The target was the toxin HicA from Actinomycetota.

Target sequence: MVKRKALLKEIDEFAKSRGVVAQITEGGSHTKFRVGENTTTVPRHSEIGENLAKAIRKQIGMEKKK

Starting antibody Fv, with each chain numbered sequentially: VH: QVQLVQSGAEVKKPGSSVKVSCKASGGTISRHLISWVRQAPGQGLEWMGWILDYLGMDNYAQKFQGRVIITADESSNTAYMELNSLKSEDTAVYYCAKGMRLREGGGDYIYSLIFDIWGQGTMVTVSS VL: DIVLTQTPLSLPVSLGDQASISCRSSQSLLDSDGNNHLHWYLQKPGQSPKLLIYKASNRFSGVPDRFSGSGSGTDFTLKISRVEAEDLGVYFCSQGYNGNELTFGAGTKLELK

Predicted complex (target, then binder):
């Protein structure tokens, strides 16, 4: 399990590394992040499953290393 | 409606630190983007940074990176700005300001850097 | 940094005059969703800034309709159709396009002749 706040900090740090701040849209059950052309959705649970966290990182573009 | 009330004026010596508070009423401070902006006497506005405590996010202007710490305390409904290693050039009025939340339809909203509510300002004077 | 250049820096008026203030950005503030990240504030003497116009042309709640904003991309204008005494003060444009480098114009002082 991954702490939601830790994952959100990862997203924020990733966006800063790209010279921007993520656009943040708040919904009823989750928060949407946009960094450049990449988007991901993070649920409001205090802990996020490891597989979901990995998918979130990929969707926002963190896993584009070679 | 959210209101922001700041702590009182301070006189500081060079090399010291100042911590300005910004207490919210009519809303929850941690649920809003709170920005700090300063204005030196007779000068324009200078952004220092913002916090969005609910999401654990913050951003600092490069000029202040490493000298400013912006925090929020949900239990007291108060945001703080701490500026370290003060110089005479830091003499200014310091404002906190709330970012307006933009409606997205369906009850969703976007956090913005459009400051719809400002605190009254806190004069910080740095002199030897 | 995105630089905002306001003109004029001082604008002497008589009450009832039309006033026009320009803000020019060093980079486009128009995003891919069609929003201009340019906002206008008024700071009256001894007061905090107050929001007037957001996203170039939207009047904030409670702002009289004599205030209007226009422009897109790099060139923006704030107009006051009939200046009243309560409109005197310093007008600032601002931008937060990237979210981590907010800047303000130097201000335009609207003052009586």
């Amino acid at each position: 399990m991954v702490k939601r706040k830790a994952l959100l900090k990862e997203i924020d740090e990733f966006a800063k590394s790209r010279g921007v701040v993520a656009q943040i849209t708040e919904g009823g059950s989750h928060t949407k992040f946009r960094v450049g052309e990449n988007t991901t959705t993070v649920p409001r649970h205090s802990e996020i499953g490891e597989n979901l966290a990995k998918a979130i990182r990929k969707q926002i573009g963190m896993e584009k290393k070679k | 409606q959210v209101q922001l009330v700041q702590s009182g004026a301070e006189v500081k010596k060079p090399g010291s630190s100042v911590k300005v508070s910004c207490k919210a009423s009519g809303g929850t401070i941690s649920r809003h983007l709170i920005s700090w902006v300063r204005q030196a006497p007779g000068q324009g506005l200078e952004w220092m940074g913002w916090i969005l405590d609910y999401l654990g996010m913050d951003n600092y202007a490069q000029k202040f990176q490493g000298r400013v710490i912006i925090t929020a305390d949900e239990s007291s409904n108060t945001a703080y700005m701490e500026l370290n290693s003060l110089k005479s050039e830091d003499t200014a009025v310091y404002y906190c300001a709330k970012g307006m939340r933009l409606r997205e339809g369906g009850g969703d909203y976007i956090y913005s850097l459009i400051f719809d509510i400002w605190g009254q300002g806190t004069m910080v004077t740095v002199s030897s | 940094d995105i630089v905002l250049t306001q003109t004029p820096l001082s604008l002497p008026v008589s009450l009832g005059d039309q006033a026009s203030i320009s803000c020019r950005s060093s980079q486009s503030l128009l995003d891919s969703d069609g929003n201009n990240h340019l906002h206008w504030y008024l700071q009256k003497p001894g007061q905090s800034p107050k929001l007037l116009i957001y996203k170039a042309s939207n009047r904030f709640s409670g702002v009289p309709d004599r205030f209007s904003g226009s422009g897109s991309g790099t060139d923006f204008t704030l107009k006051i159709s009939r200046v009243e005494a309560e409109d005197l003060g310093v007008y600032f444009c601002s931008q937060g396009y990237n979210g981590n480098e907010l800047t303000f114009g130097a201000g335009t002082k609207l003052e009586l002749k």

All structures and effects on binding described here were predicted by computer rather than measured.

The first design paired heavy Y109I with light N98G and scored far below the starting antibody, which remained the baseline. Heavy Y109, in CDR-H3, had rested against target E26 and formed a backbone hydrogen bond with it, while light N98, in CDR-L3, had bonded backbone to backbone with target V21. The variant could not be placed reliably on the target, and neither swap could be blamed individually.

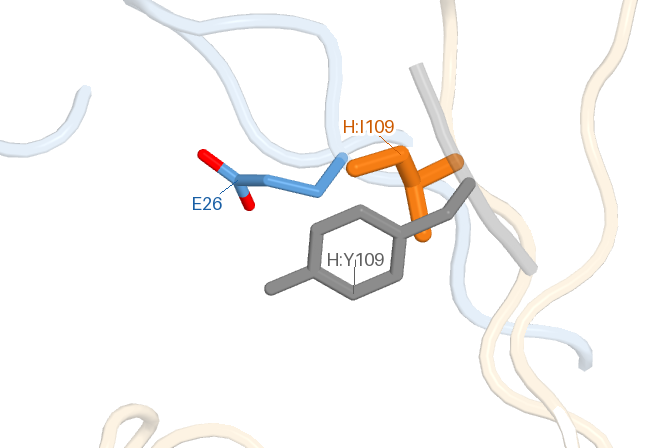
Heavy Y109I near target E26, with the old side chain in gray, the new one in orange and target residues in blue. In every panel, a dashed line is a polar contact in that particular model; the description keeps to bonds found in a majority of the models.

Light G99D was a much poorer predicted binder. This CDR-L3 glycine had only grazed target V21, yet replacing it left no dependable model of the complex. The loop may have needed glycine's flexibility, or had no room for a charge beside the hydrophobic valine.

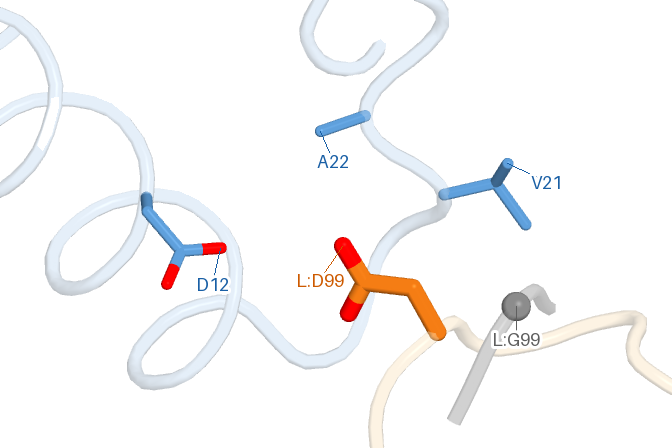
Light G99D with target D12, V21 and A22.

Heavy L55Q, in CDR-H2, was predicted to be harmless but was not kept. Leucine had packed against target L8 and I24, whereas glutamine retained L8 and hydrogen-bonded to target R4 and E26. Heavy D53 gained a salt bridge to target K5, but backbone bonds to target I24 and V21 disappeared. The gains and losses appeared to cancel.

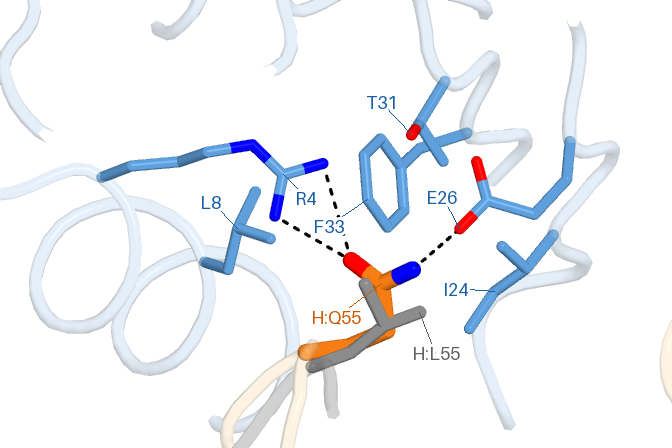
Heavy L55Q with target R4, L8, I24, E26, T31 and F33.

Combining heavy D108L with light D33I gave a design that underperformed badly in silico. Heavy D108, in CDR-H3, had lain against target E26, and light D33, in CDR-L1, had formed a salt bridge with target R34. With both made hydrophobic, no credible binding arrangement emerged. Losing acidic groups against a basic target was a plausible cause, though the swaps were not separated.

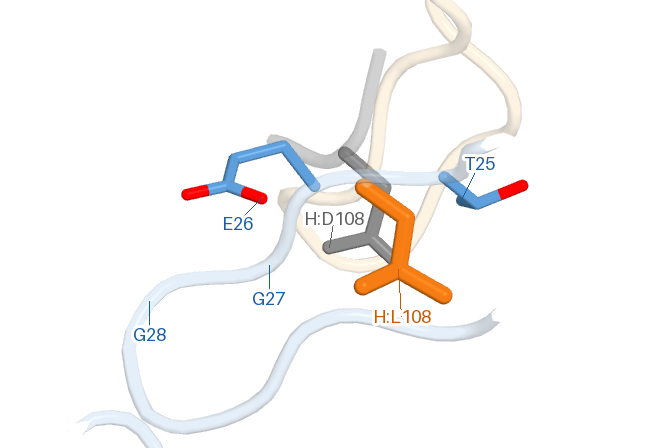
Heavy D108L with target T25, E26, G27 and G28.

Heavy D108E with heavy I110T outperformed the baseline in silico, and both swaps were carried forward. Where aspartate had simply touched target E26, the longer glutamate lay along target T25, hydrogen-bonded to H30 and formed a salt bridge with K32. At heavy 110, isoleucine had packed against target Q23 and T25; threonine kept the Q23 contact and hydrogen-bonded to T25. Both appeared to suit this polar surface, although their shares of the gain were unknown.

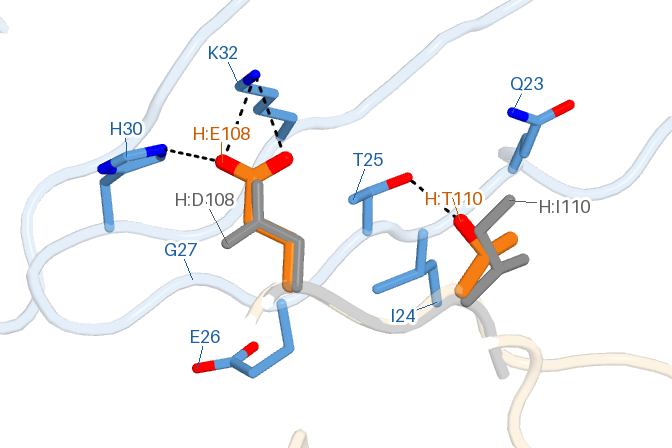
Heavy D108E and I110T with target Q23, I24, T25, E26, G27, H30 and K32.

The heavy L52D swap in CDR-H2 was predicted to be very harmful. Leucine had made only slight contact with target I24, and aspartate found no stable partner. Heavy T110 also lost its packing against target Q23, and light N100 against target V21. The leucine may have supported the surrounding loops in a way that a charged residue could not.

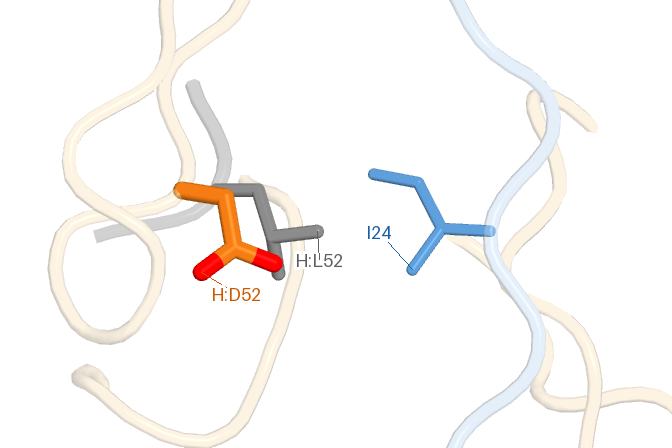
Heavy L52D beside target I24.

Heavy N59E, also in CDR-H2, scored far below the baseline. Asparagine had brushed target K16 and V21, while glutamate settled against V21 without forming a salt bridge to the lysine. An unpaired charge against a hydrophobic side chain could have been costly.

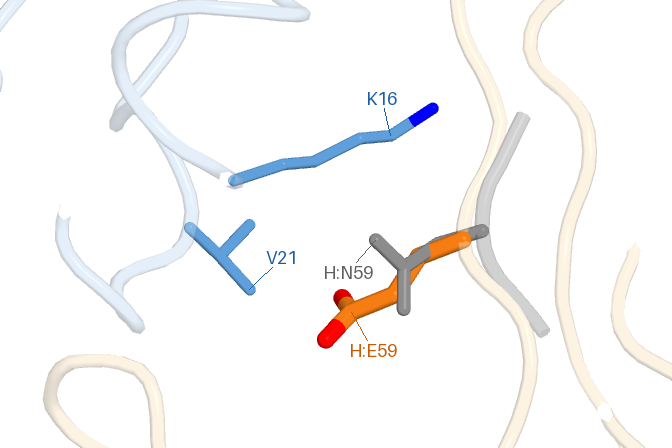
Heavy N59E with target K16 and V21.

With heavy Y109N, the antibody became a far poorer predicted binder. Tyrosine had supplied packing and a backbone bond to target E26, and the smaller, neutral asparagine yielded no reliable complex. The side chain evidently mattered even though the hydrogen bond came from the backbone.

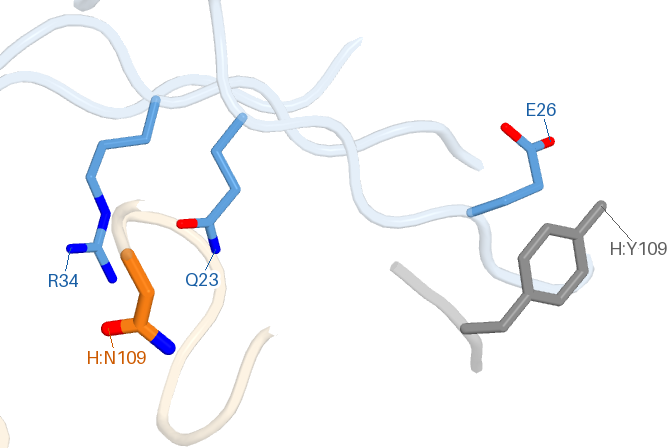
Heavy Y109N, laid onto the earlier design's pose, with target Q23, E26 and R34.

Heavy Y109K underperformed by a wide margin in silico. The tyrosine's contacts with target E26 gave way to an uncertain placement of the antibody. Although lysine might in principle have paired with that glutamate, its positive charge may have suited the basic target poorly.

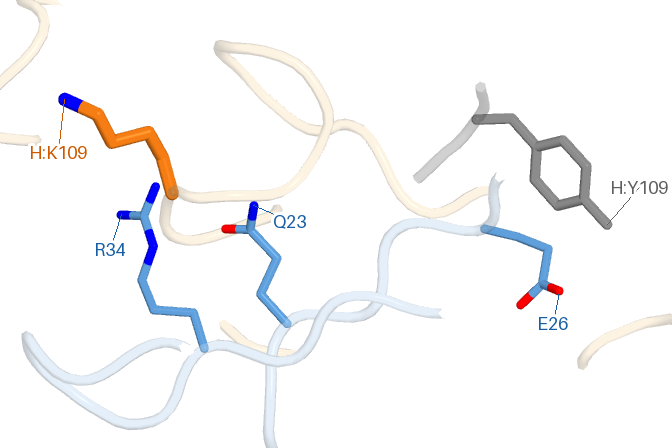
Heavy Y109K, laid onto the earlier design's pose, with target Q23, E26 and R34.

The design combining heavy E108R and heavy T110S scored below the baseline. Arginine lost glutamate's bonds to target H30 and K32 and only skimmed T25, while serine lost threonine's bond to T25 and hardly reached Q23. Heavy Y111 also lost its backbone bond to target I24. Repulsion between arginine and target K32 was plausible, but either swap could have caused the decline.

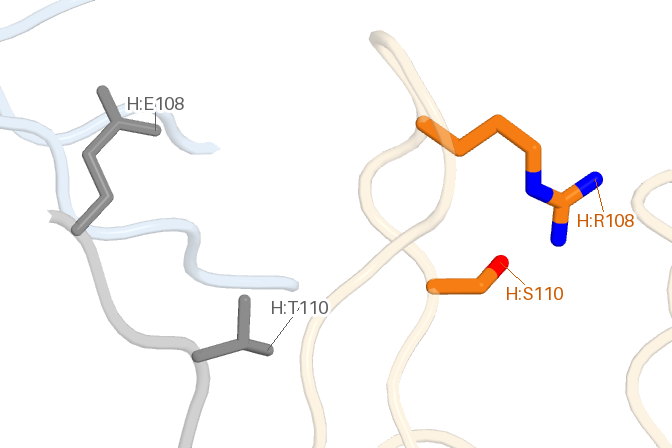
Heavy E108R and T110S, with the old binder laid onto the new pose and no target residue close enough to draw.

Together, heavy Y54S and heavy Y111S were predicted to be severely harmful. Heavy Y54, in CDR-H2, had hydrogen-bonded to target E26 and R44. Heavy Y111, in CDR-H3, had packed against target I24 and bonded to its backbone. Without the two rings no trustworthy complex formed, and this design alone could not show which loss mattered.

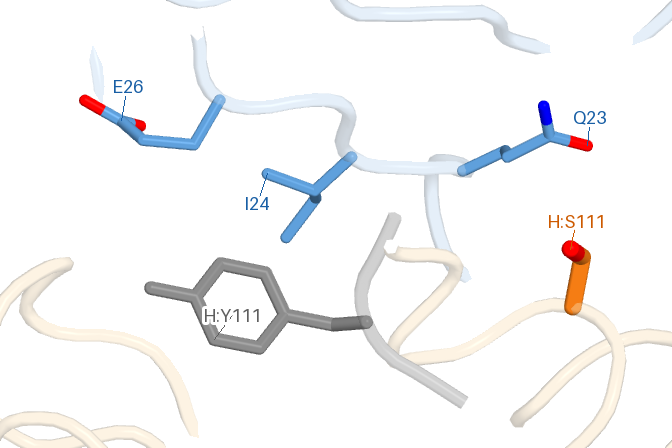
Heavy Y111S, laid onto the earlier design's pose, with target Q23, I24 and E26.

Heavy Y109D scored about level with the baseline and was not adopted. Aspartate gave up the ring's packing against target E26 but preserved the backbone bond, so an aromatic residue was not essential. Since the similarly sized asparagine and the positive lysine had both fared badly, negative charge may have compensated against this basic target, although no new salt bridge appeared.

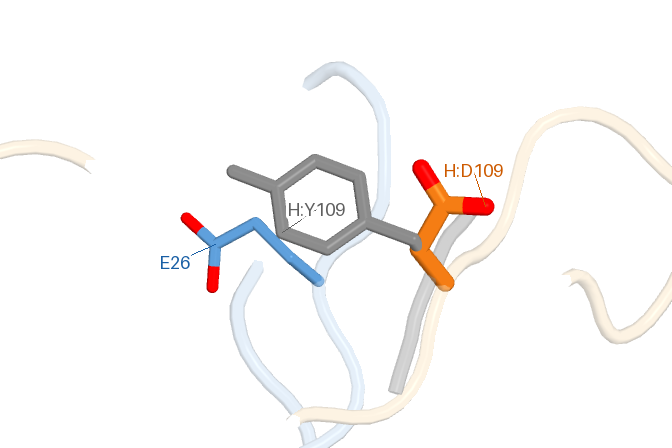
Heavy Y109D beside target E26.

On its own, heavy T110S was a poorer predicted binder. Threonine had packed against target Q23 and hydrogen-bonded to T25, whereas serine only grazed I24 and T25. Heavy E108 also lost its bond to target H30. Threonine's methyl group probably supplied packing and helped orient the hydroxyl. This swap could therefore have accounted for the earlier decline seen with heavy E108R and T110S together.

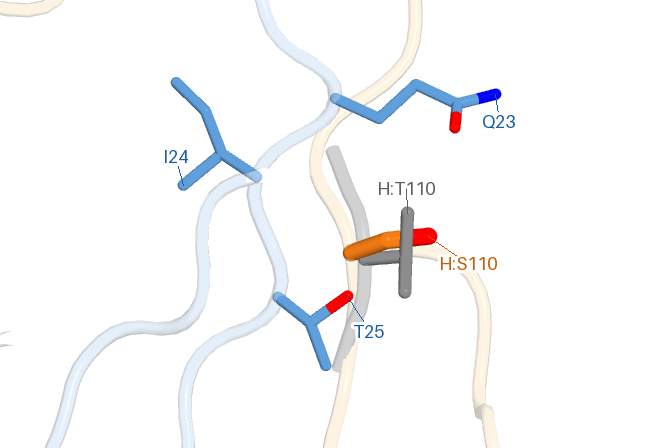
Heavy T110S with target Q23, I24 and T25.

Heavy L113N, in CDR-H3, was predicted to be helpful and joined the baseline. Neither leucine nor asparagine made a lasting contact with the target, so the contacts did not explain the gain.

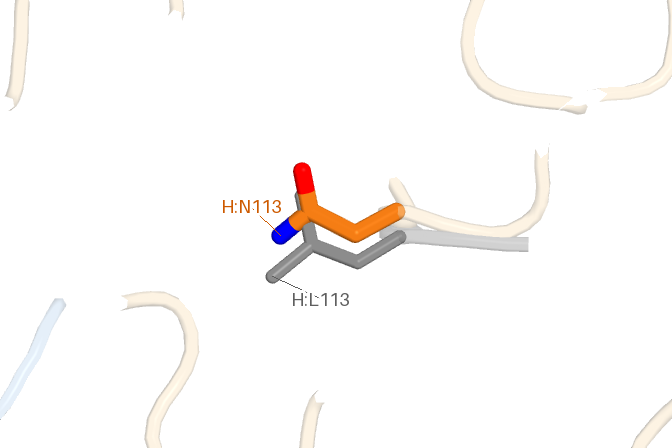
Heavy L113N, with no target residue close enough to draw.

Heavy Y54E proved neutral in silico and was left out. Tyrosine's hydrogen bonds to target E26 and R44 were exchanged for a salt bridge to R44. Heavy E108 and Y111 both gained contact with target E26, with no net predicted benefit.

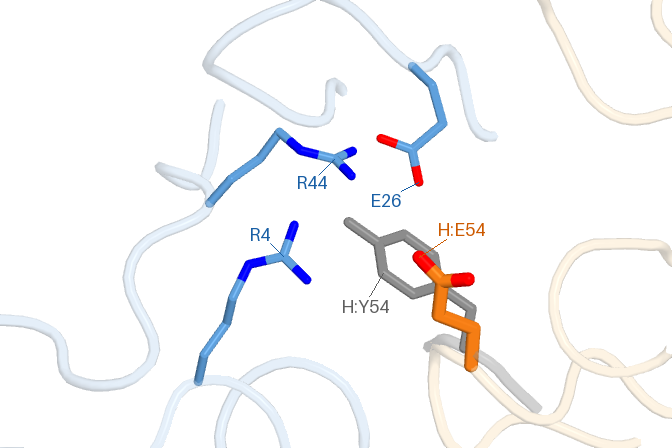
Heavy Y54E with target R4, E26 and R44.

Heavy Y54S alone scored above the baseline and was retained. Serine gave up tyrosine's bonds to target E26 and R44 and made no steady contact of its own. Heavy E108 and Y111 engaged target E26, but they had also done so with Y54E. What differed was that heavy R31 no longer sat close to target R44, so relief of repulsion between like charges may have helped. The result also implicated Y111S in the earlier paired loss, although the baseline had since changed.

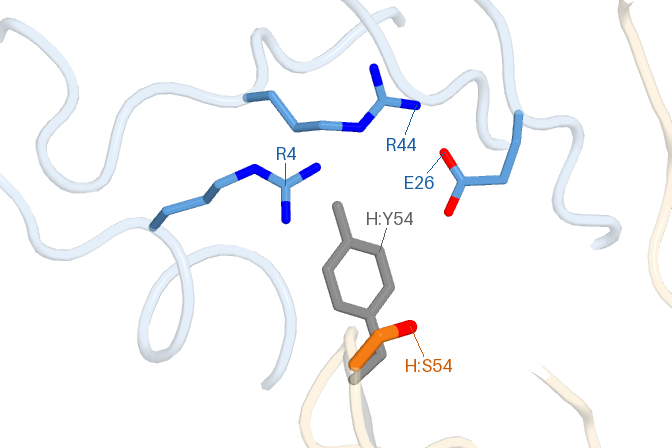
Heavy Y54S with target R4, E26 and R44.

Heavy H32D, in CDR-H1, was predicted to be harmless and was not carried forward. Neither histidine nor aspartate engaged the target consistently, which fitted the lack of effect.

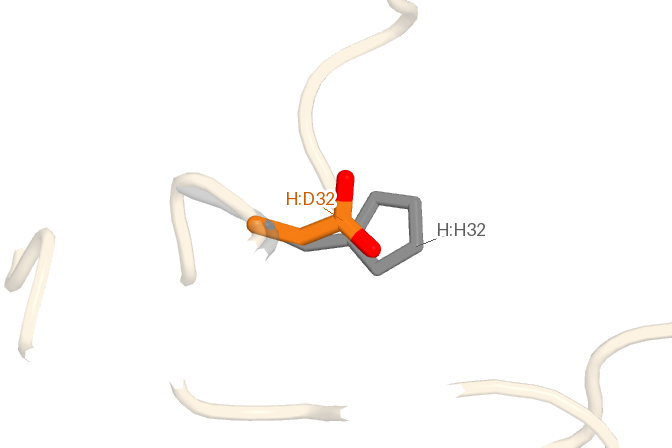
Heavy H32D, with no target residue close enough to draw.

The best design overall carried heavy Y54S, D108E, I110T and L113N, with the light chain unchanged. It was a far better predicted binder than the starting antibody, and its interface was modelled with confidence.

Final sequence: VH: QVQLVQSGAEVKKPGSSVKVSCKASGGTISRHLISWVRQAPGQGLEWMGWILDSLGMDNYAQKFQGRVIITADESSNTAYMELNSLKSEDTAVYYCAKGMRLREGGGEYTYSNIFDIWGQGTMVTVSS VL: DIVLTQTPLSLPVSLGDQASISCRSSQSLLDSDGNNHLHWYLQKPGQSPKLLIYKASNRFSGVPDRFSGSGSGTDFTLKISRVEAEDLGVYFCSQGYNGNELTFGAGTKLELK

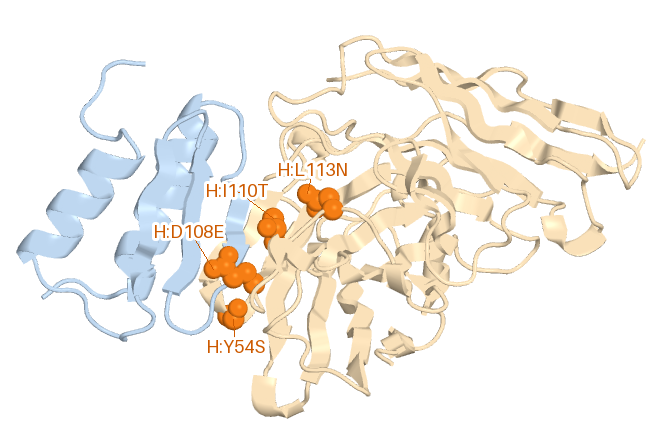
The whole final complex, with the target in pale blue, the binder in pale orange and side chains that differ from the start as orange spheres.

The predictions favored a CDR-H3 laid along the target strand from Q23 to E26, held by backbone bonds from heavy 109 and 111. They favored glutamate at heavy 108 to reach target K32, threonine at heavy 110 to meet Q23 and T25, and tyrosine at heavy 111 against I24 and E26. Heavy 109 accepted tyrosine or aspartate.

In CDR-H2, the preferred design set hydrophobic heavy L55 and M57 against target L8 and I24, with M57 also reaching F33, though glutamine was tolerated at 55. Heavy W50 and light N98 and N100 gathered around target V21, heavy D58 bonded to target K16, and acidic light D33 paired with target R34. Away from direct contact, serine at heavy 54 and asparagine at heavy 113 were favored.

The predictions argued against asparagine or lysine at heavy 109, serine at heavy 110, and removing the acids at heavy 108 and light 33 together. Despite the target's basic character, they also disfavored acids at heavy 52, heavy 59 and light 99, all close to hydrophobic target I24 or V21.